The target is a bacterial Pleckstrin homology domain-containing protein from Actinomycetes.

Target sequence: MIDFSNGSVFKLNPASPQELGPEVGPLLVPGEQVVACFKAMRDFVVFTDKRLIAVNVQGMTGSKKDFTSLPYSKVQAFSIETAGTFDLDAELDLWFSGLGKVRLEFKGNADIRGLGQMIAGYVL

Starting nanobody (both chains numbered sequentially): EVQLVESGGGLVQPGGSLRLSCAASGFTFSLYIMSWVRQAPGKGLEWVSYIGPLGMWTNYADSVKGRFTISRDNSKNTLYLQMNSLRAEDTASYYCARRSLRDLTYDVWGQGTLVTVSS

A model of the two together, with the target as the first chain:
């Protein structure tokens, strides 16, 4: 679950379609398409063409999951922080009116400039 | 002017392969989901495959899964469809289509390229 009061942080690597559980598909509206997915431990962040879905996996067995939908239409502001010359990590901050800030931290070879441009296309 | 131009269609024997290309111009290609859609003679449109803006996510119709591969090269503004193990039922006009950023529709289409699978 995202904690807006403490500035939630996700440490994300790209995820493949095989890693995404079967439970996300039924949550999509007709015609909605996934465009990217990232994983942190057991949690996922799913980008679609309408929203970001935060998937929090709970319990010892991972049988409980929490799905938080964050529509691009409700993003008040966003920022990206690029890595330095030798720093592979990057950040994306999203501010949602009345809710607060979501911080996503990306590890590995994530294309933060490409991701920022993609999000701008949906937000703006 | 926003444009999509398909190429690579032709006549091929069953079991053969073709690679289709779609050249995009007049817009920022890397922002958009891109799709291949086909229309067999006398039939309606059938969605074939899509690829996410960054190339990280793909999906396929069951009828082509395992035989077709969608890809994109954002540095060349080009979408591709590799078609292997072609069958007679793959005969169709193949269209490249751009997904709208604002709704769940395709707002730009190419003119199509004809693929004929026949002995």
């Amino acid at each position: 679950m995202i904690d807006f009061s403490n500035g939630s942080v996700f440490k994300l690597n790209p995820a493949s379609p095989q890693e995404l559980g079967p439970e996300v598909g039924p949550l999509l509206v007709p015609g909605e398409q996934v465009v990217a997915c990232f994983k942190a431990m057991r949690d996922f962040v799913v980008f679609t063409d309408k929203r970001l879905i935060a998937v929090n996996v709970q319990g010892m067995t991972g049988s409980k999951k929490d799905f938080t939908s964050l529509p691009y239409s409700k993003v008040q502001a966003f920022s990206i922080e690029t890595a330095g010359t030798f720093d592979l990590d990057a950040e994306l901050d999203l501010w949602f009116s009345g809710l607060g800030k979501v911080r996503l931290e990306f590890k590995g070879n994530a294309d933060i400039r490409g991701l920022g441009q993609m999000i701008a296309g949906y937000v703006l | 002017e926003v444009q999509l131009v398909e190429s690579g269609g032709g006549l091929v024997q069953p079991g053969g392969s073709l690679r289709l290309s779609c050249a995009a111009s007049g817009f920022t290609f890397s922002l958009y989901i891109m799709s291949w859609v086909r229309q067999a003679p006398g039939k309606g449109l059938e969605w074939v495959s899509y690829i996410g803006p960054l190339g990280m996510w793909t999906n396929y119709a069951d009828s082509v899964k395992g035989r077709f591969t969608i890809s994109r090269d954002n540095s060349k503004n080009t979408l591709y469809l590799q078609m292997n193990s072609l069958r007679a039922e793959d005969t169709a006009s193949y269209y490249c289509a751009r997904r709208s950023l604002r709704d769940l529709t395709y707002d730009v289409w190419g003119q199509g390229t004809l693929v004929t699978v026949s002995s």

All structures and outcomes here come from computational prediction, not from measurement.

## Round 1: L31I/L104T

The binder's Leu31, in CDR1, lay against target Gln117, while Leu104, in CDR3, covered target Gly31, Glu32 and Lys50. L31I/L104T yielded a binder predicted to be tighter, and it became the parent.

Ile31 reached target Met118 as well as Gln117, whereas Thr104 kept only Gly31. Elsewhere, binder Met56 picked up target Ala36, and the hydrogen bond to target Gln33 passed from Tyr106 to Arg99. Extra hydrophobic contact with Met118 may have helped, though neither mutation was tested alone.

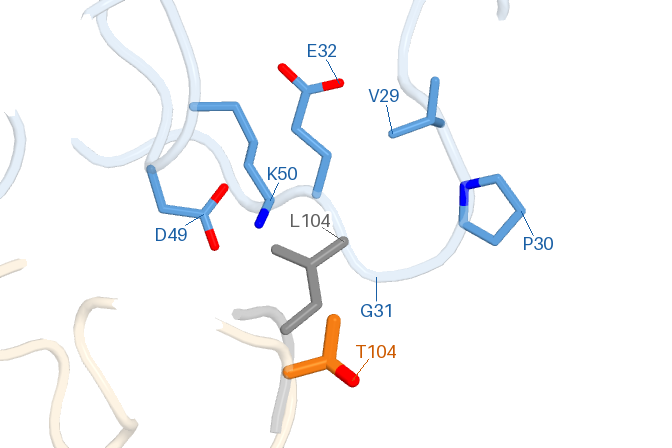
L104T beside target Gly31, Glu32 and Lys50, with the old side chain gray, the new one orange and target residues blue. Throughout, dashed lines are the polar contacts of just the one model drawn; the description keeps to bonds found in a majority of the models.

## Round 2: Y50F/R99K

Tyr50, in CDR2, rested on target Gln33 and hydrogen-bonded to the Val34 backbone. Arg99, in CDR3, formed a salt bridge with target Asp49 and hydrogen bonds to Gln33 and the Gly31 backbone. Engineered into the parent, Y50F/R99K loosened predicted binding sharply.

The model could not place this variant reliably. Phenylalanine lacks tyrosine's hydrogen-bonding hydroxyl, and lysine keeps arginine's charge but changes its reach, so either could have contributed.

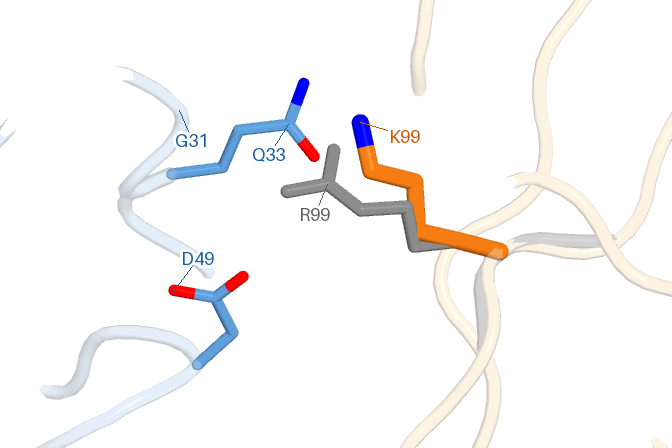
R99K overlaid on the parent's pose, near target Gly31, Gln33 and Asp49.

## Round 3: T28V/S30Y/L101F

In CDR1, Thr28 grazed target Gln117 and Ser30 hydrogen-bonded to it. Leu101, in CDR3, sat against target Gly121 and Tyr122. With T28V/S30Y/L101F applied, the modelled interaction weakened greatly.

No dependable docking emerged. Rings at 30 and 101 may have crowded the target helix, but the three effects could not be separated.

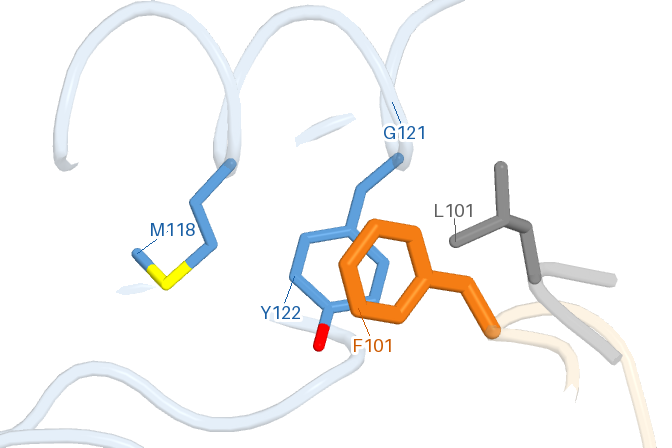
L101F with target Met118, Gly121 and Tyr122.

## Round 4: G52N/R102D/Y106W

Binder Gly52 and Tyr106 made only marginal contact with target Val35 and Gln33, respectively. Arg102 hydrogen-bonded to the backbone of target Gly121 and Tyr122. Introducing G52N/R102D/Y106W lowered predicted affinity by a wide margin.

The binding mode became uncertain. Backbone carbonyls at the end of a helix suit a positive hydrogen-bond donor, which makes aspartate at 102 a plausible culprit, although the other mutations also added bulk.

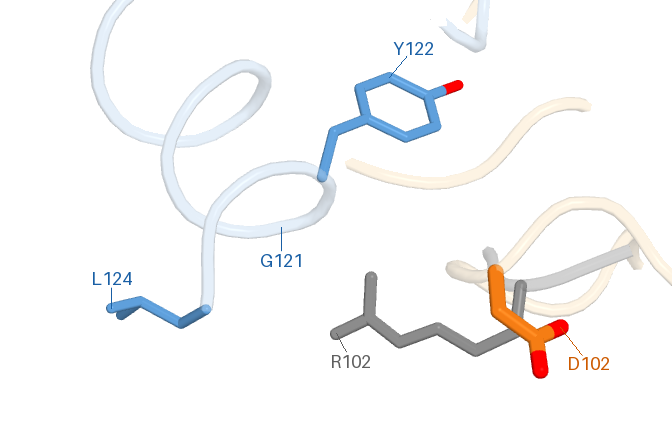
R102D superimposed on the parent's pose, near target Gly121, Tyr122 and Leu124.

## Round 5: W57V

Trp57, in CDR2, spread across target Pro17, Leu20, Val34, Val35 and Cys37. When it alone was replaced by valine, computed binding went down steeply.

The model no longer settled on a complex. In this parent, valine probably left too much of that hydrophobic patch uncovered.

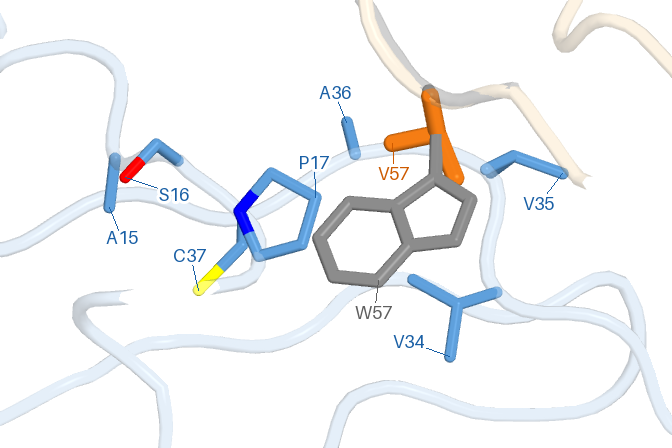
W57V placed on the parent's pose, with target Pro17, Val34, Val35 and Cys37.

## Round 6: I31L/L101S

Binder Ile31 contacted target Gln117 and Met118, and Leu101 lay on Gly121 and Tyr122 of the same helix. Honestly, the I31L/L101S mutant looked like a big step backward in the prediction.

It had no convincing pose. Leu31 had been workable in the starting design, so suspicion fell more on Ser101, which is small and polar where leucine had offered a hydrophobic surface. That remained an inference from a double mutant.

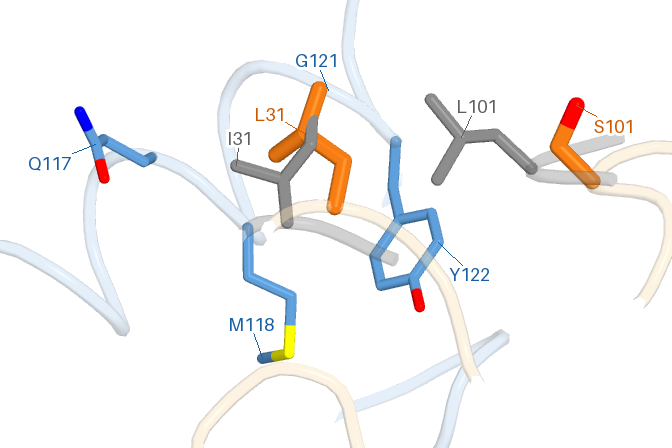
I31L/L101S alongside target Gln117, Met118, Gly121 and Tyr122.

## Round 7: T104I

The binder's Thr104 touched only target Gly31. T104I, applied to the parent, yielded a far looser binder by prediction.

The variant could not be docked with confidence, and the contacts did not explain why. Isoleucine is branched like threonine and hydrophobic like the original leucine, so neither property alone accounted for it.

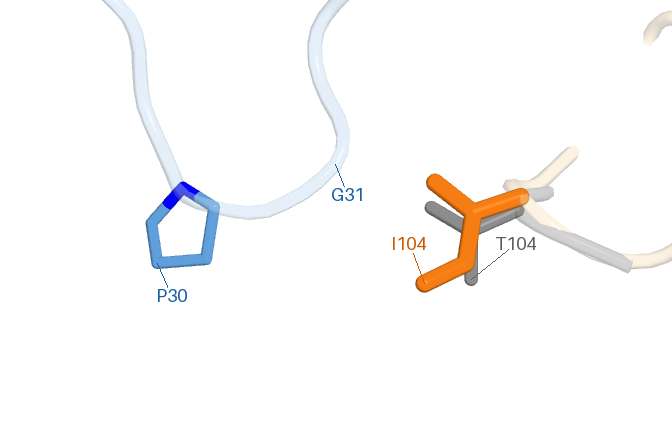
T104I laid over the parent's pose, next to target Pro30 and Gly31.

## Round 8: G52A/W57V/T104L

Binder Gly52 skimmed target Val35, Trp57 covered the patch around Pro17, Val34 and Val35, and Thr104 met Gly31. Engineered into the parent, G52A/W57V/T104L tightened predicted binding. This became the new parent, with Ile31 retained.

Ala52 now pressed on target Val35, Val57 contacted Pro17, Val34, Val35 and Ala36, and Leu104 regained Glu32 and Lys50. Binder Met56 lost target Pro14, and Arg99 let go of Gln33.

W57V alone had fared very badly, so its effect depended on its companions. Alanine's methyl may have supplied packing that the smaller residue at 57 needed, or the restored leucine may have compensated from CDR3.

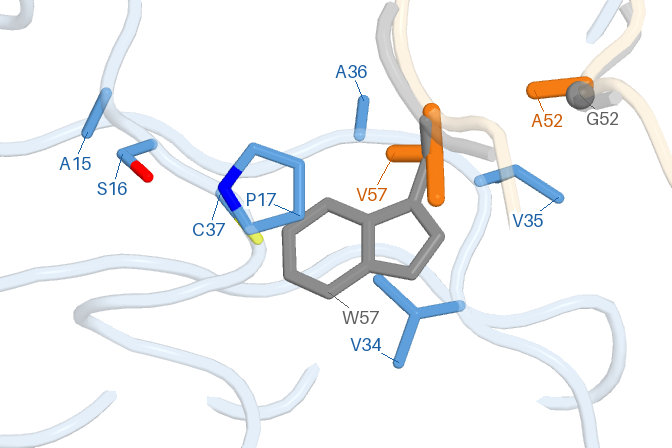
W57V and G52A against target Pro17, Val34, Val35 and Ala36.

## Round 9: R102Y

Binder Arg102 still hydrogen-bonded to the backbone of target Gly121 and Tyr122. With R102Y applied, the computed interaction became much weaker.

No trustworthy pose remained. This single mutation showed that Arg102 mattered in the model, probably because a rigid, neutral ring cannot reproduce a flexible, charged group donating hydrogen bonds to neighboring carbonyls.

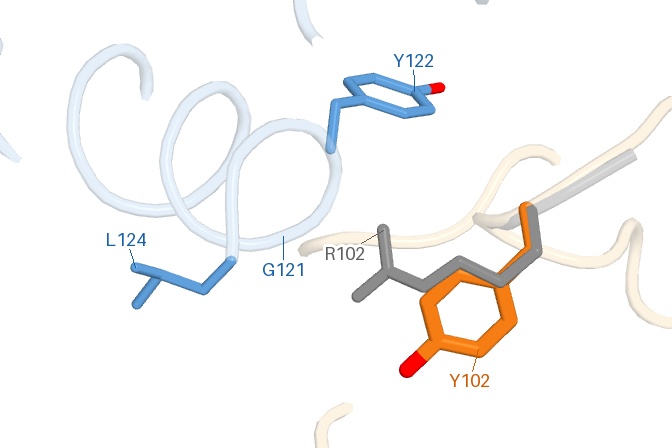
R102Y overlaid on the parent's pose, near target Gly121, Tyr122 and Leu124.

## Round 10: Y50T/A52W/V57Y

In CDR2, Tyr50 engaged target Gln33 and the Val34 backbone, Ala52 sat on Val35, and Val57 contacted Pro17 and Val34 through Ala36. Introducing Y50T/A52W/V57Y cut predicted affinity drastically.

The binder's placement was unresolved. Threonine was likely too short to make tyrosine's hydrogen bond, and tryptophan may not have fitted where glycine and alanine had. Tyr57 could not be judged separately.

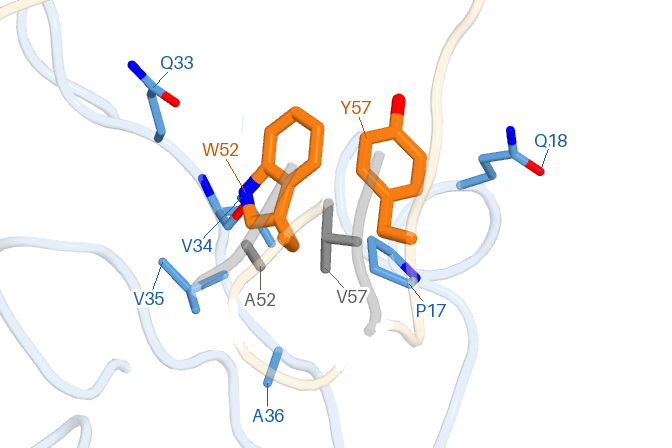
V57Y and A52W with target Pro17, Gln33, Val34, Val35 and Ala36.

## Round 11: R99K

In this parent, binder Arg99 held the salt bridge with target Asp49 and a hydrogen bond to the Gly31 backbone. When R99K was applied, predicted binding went up, and the mutation was carried forward.

Lys99 kept both interactions and also restored the packing and hydrogen bond with target Gln33. Its compact charged tip seemingly fitted better among these partners. That pointed toward Y50F as the problem in round 2, although the parent had changed since then.

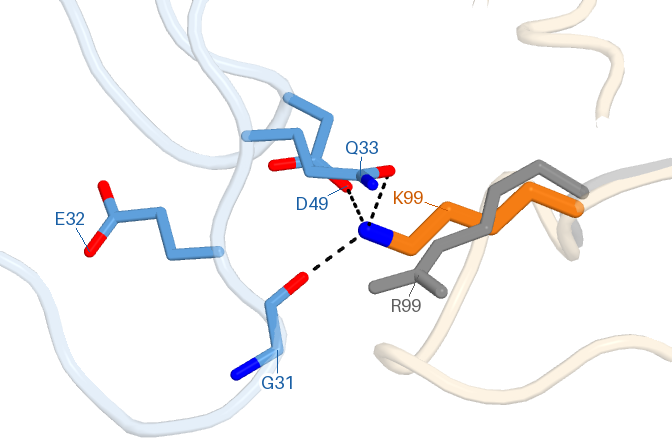
R99K among target Gly31, Glu32, Gln33 and Asp49.

## Round 12: P53E/T58V

Pro53, in CDR2, nestled against target Val35 and Met118, while Thr58 only brushed target Gln18. The P53E/T58V mutant looked like a major setback in the model.

It produced no credible complex. Putting a charge between hydrophobic side chains, while giving up proline's constraint on the loop, seemed the likelier cause, but T58V was not ruled out.

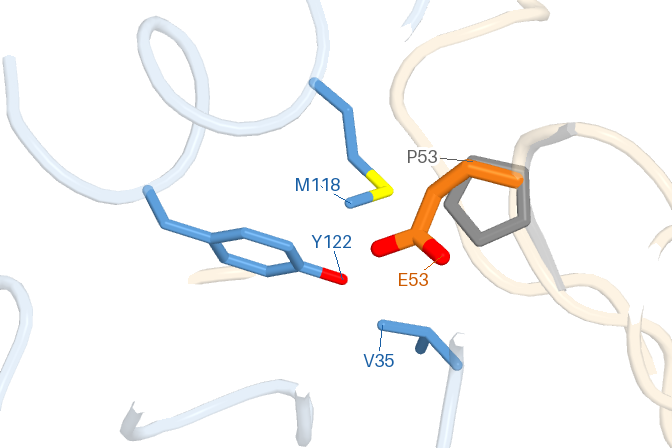
P53E superimposed on the parent's pose, near target Val35, Met118 and Tyr122.

## Round 13: I31F/Y50F/R102V

Binder Ile31 lay on target Gln117 and Met118, and Tyr50 bonded to the Val34 backbone. Arg102 bonded to the backbone of target Gly121 and Tyr122 and, through its own backbone, to Lys50. I31F/Y50F/R102V yielded a binder expected to be much looser.

The model found no firm docking position. Both Y50F and R102V removed hydrogen-bonding groups at positions where earlier substitutions had accompanied large losses, so little could be concluded about Phe31.

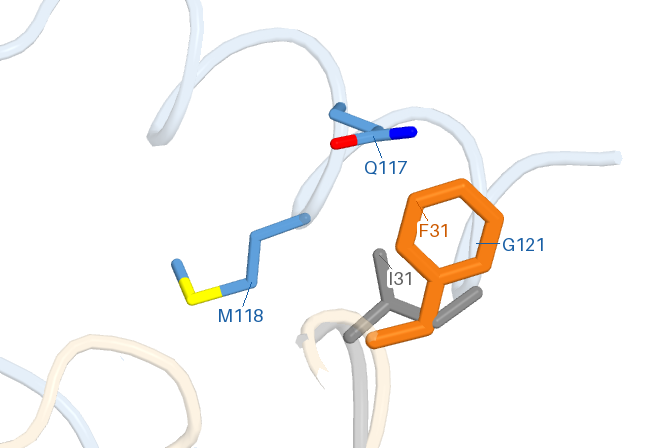
I31F placed on the parent's pose, beside target Gln117, Met118 and Gly121.

## Round 14: K99I

Binder Lys99 paired with target Asp49 and hydrogen-bonded to Gln33 and the Gly31 backbone. Engineered into the parent, K99I severely loosened predicted binding.

The pose was no longer well defined. Isoleucine can form neither the salt bridge nor those hydrogen bonds. Since arginine and lysine had both supported a complex, the position appeared to need a positive donor.

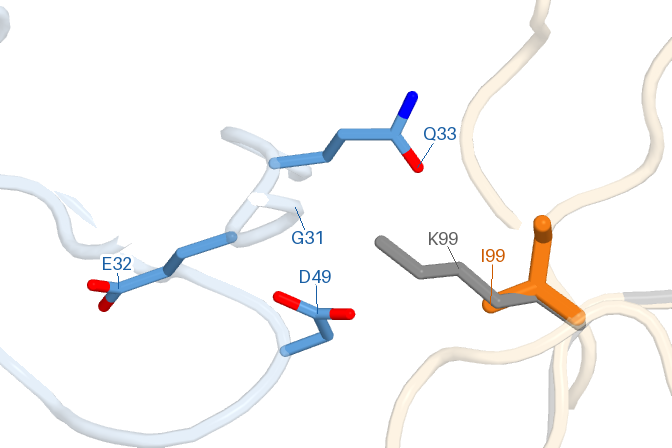
K99I laid over the parent's pose, with target Gly31, Glu32, Gln33 and Asp49.

## Round 15: L104H

Binder Leu104 rested on target Gly31, Glu32 and Lys50. With L104H applied, the modelled interaction persisted essentially unchanged, and the parent kept leucine.

His104 covered the same residues and added a hydrogen bond to the Gly31 backbone. That bond may merely have offset the cost of stripping water from a more polar side chain.

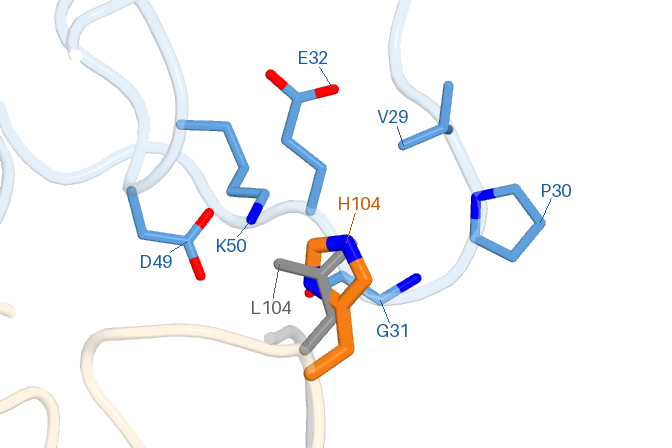
L104H near target Gly31, Glu32 and Lys50.

## Round 16: T28S

Thr28, in CDR1, had only glancing contact with target Gln117. Introducing T28S kept predicted affinity about where it was, so the parent stood.

Ser28 made no consistent contact with the target, suggesting that threonine's methyl group contributed little at this edge of the interface.

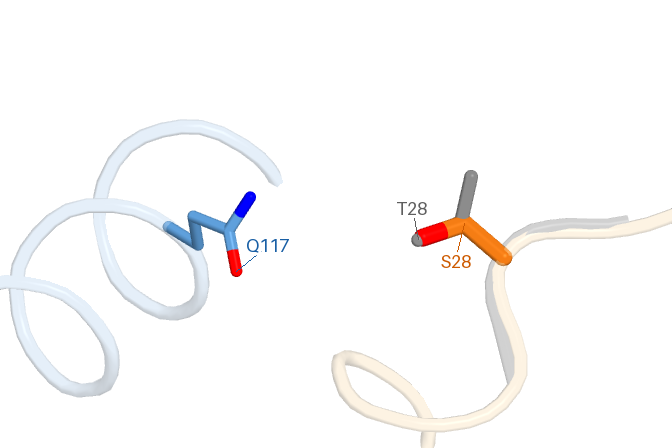
T28S near target Gln117.

## Round 17: L104W

The parent's Leu104 again lay against target Gly31, Glu32 and Lys50. When L104W was applied, computed binding dropped a long way.

Trp104 kept those contacts and added target Val29. Binder Ile33 also gained target Gln33, and Arg102 gained a hydrogen bond to the Leu124 backbone. The contacts therefore did not explain the loss. The large ring may have strained the fit, and touching more of the target was evidently no guarantee of a better prediction.

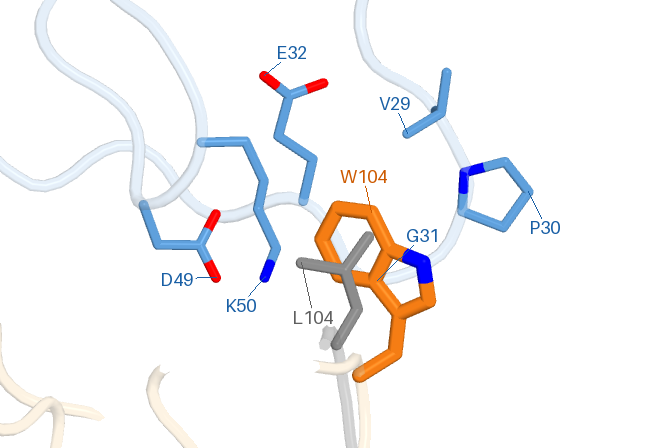
L104W with target Val29, Gly31, Glu32 and Lys50.

## The best design

The best design was the round 11 variant, which carried L31I/G52A/W57V/R99K relative to the start, with position 104 back at leucine. It was predicted to bind far better than the starting nanobody, through a confidently modelled interface.

Final sequence: EVQLVESGGGLVQPGGSLRLSCAASGFTFSIYIMSWVRQAPGKGLEWVSYIAPLGMVTNYADSVKGRFTISRDNSKNTLYLQMNSLRAEDTASYYCARKSLRDLTYDVWGQGTLVTVSS

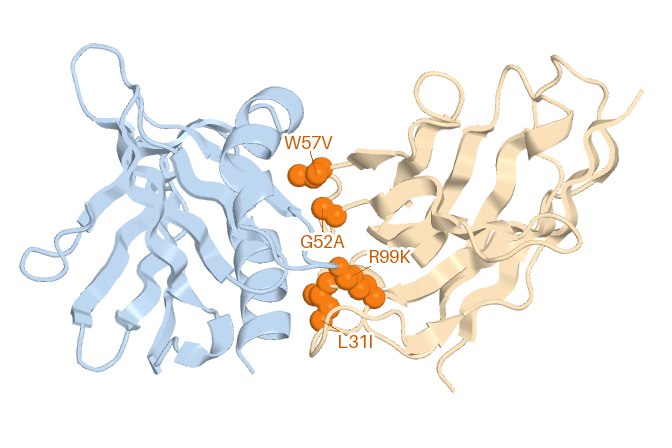
The final complex, with the target pale blue, the binder pale orange and side chains that differ from the start as orange spheres.

## What this target wants

The predictions favored two positive residues in CDR3, each supported by a single mutation. Lys99 served target Asp49, Gln33 and the Gly31 backbone, and did better than arginine in the later parent. Arg102 bonded to the backbone of target Gly121 and Tyr122. Isoleucine at 99 and tyrosine at 102 were both strongly disfavored.

Around target Val35, they favored compact hydrophobic residues: binder Ile33, Ala52, Pro53 and Val57, with Met56 on target Ala36. Val57 was favored only when it arrived with Ala52 and Leu104, so those are best kept together. Tyr50 and its hydrogen bond to the target's Val34 backbone also looked worth keeping, although it was never mutated alone.

Along the target helix from Gly114 to Tyr122, the preferred design used aliphatic side chains at binder positions 31, 54 and 101. Position 104 accepted leucine or histidine about equally and threonine in an earlier parent, while position 28 tolerated serine.

The predictions argued against isoleucine or tryptophan at 104. Less directly, since these came in combinations, they also argued against bulk at 52, a charge at 53, and serine or phenylalanine at 101.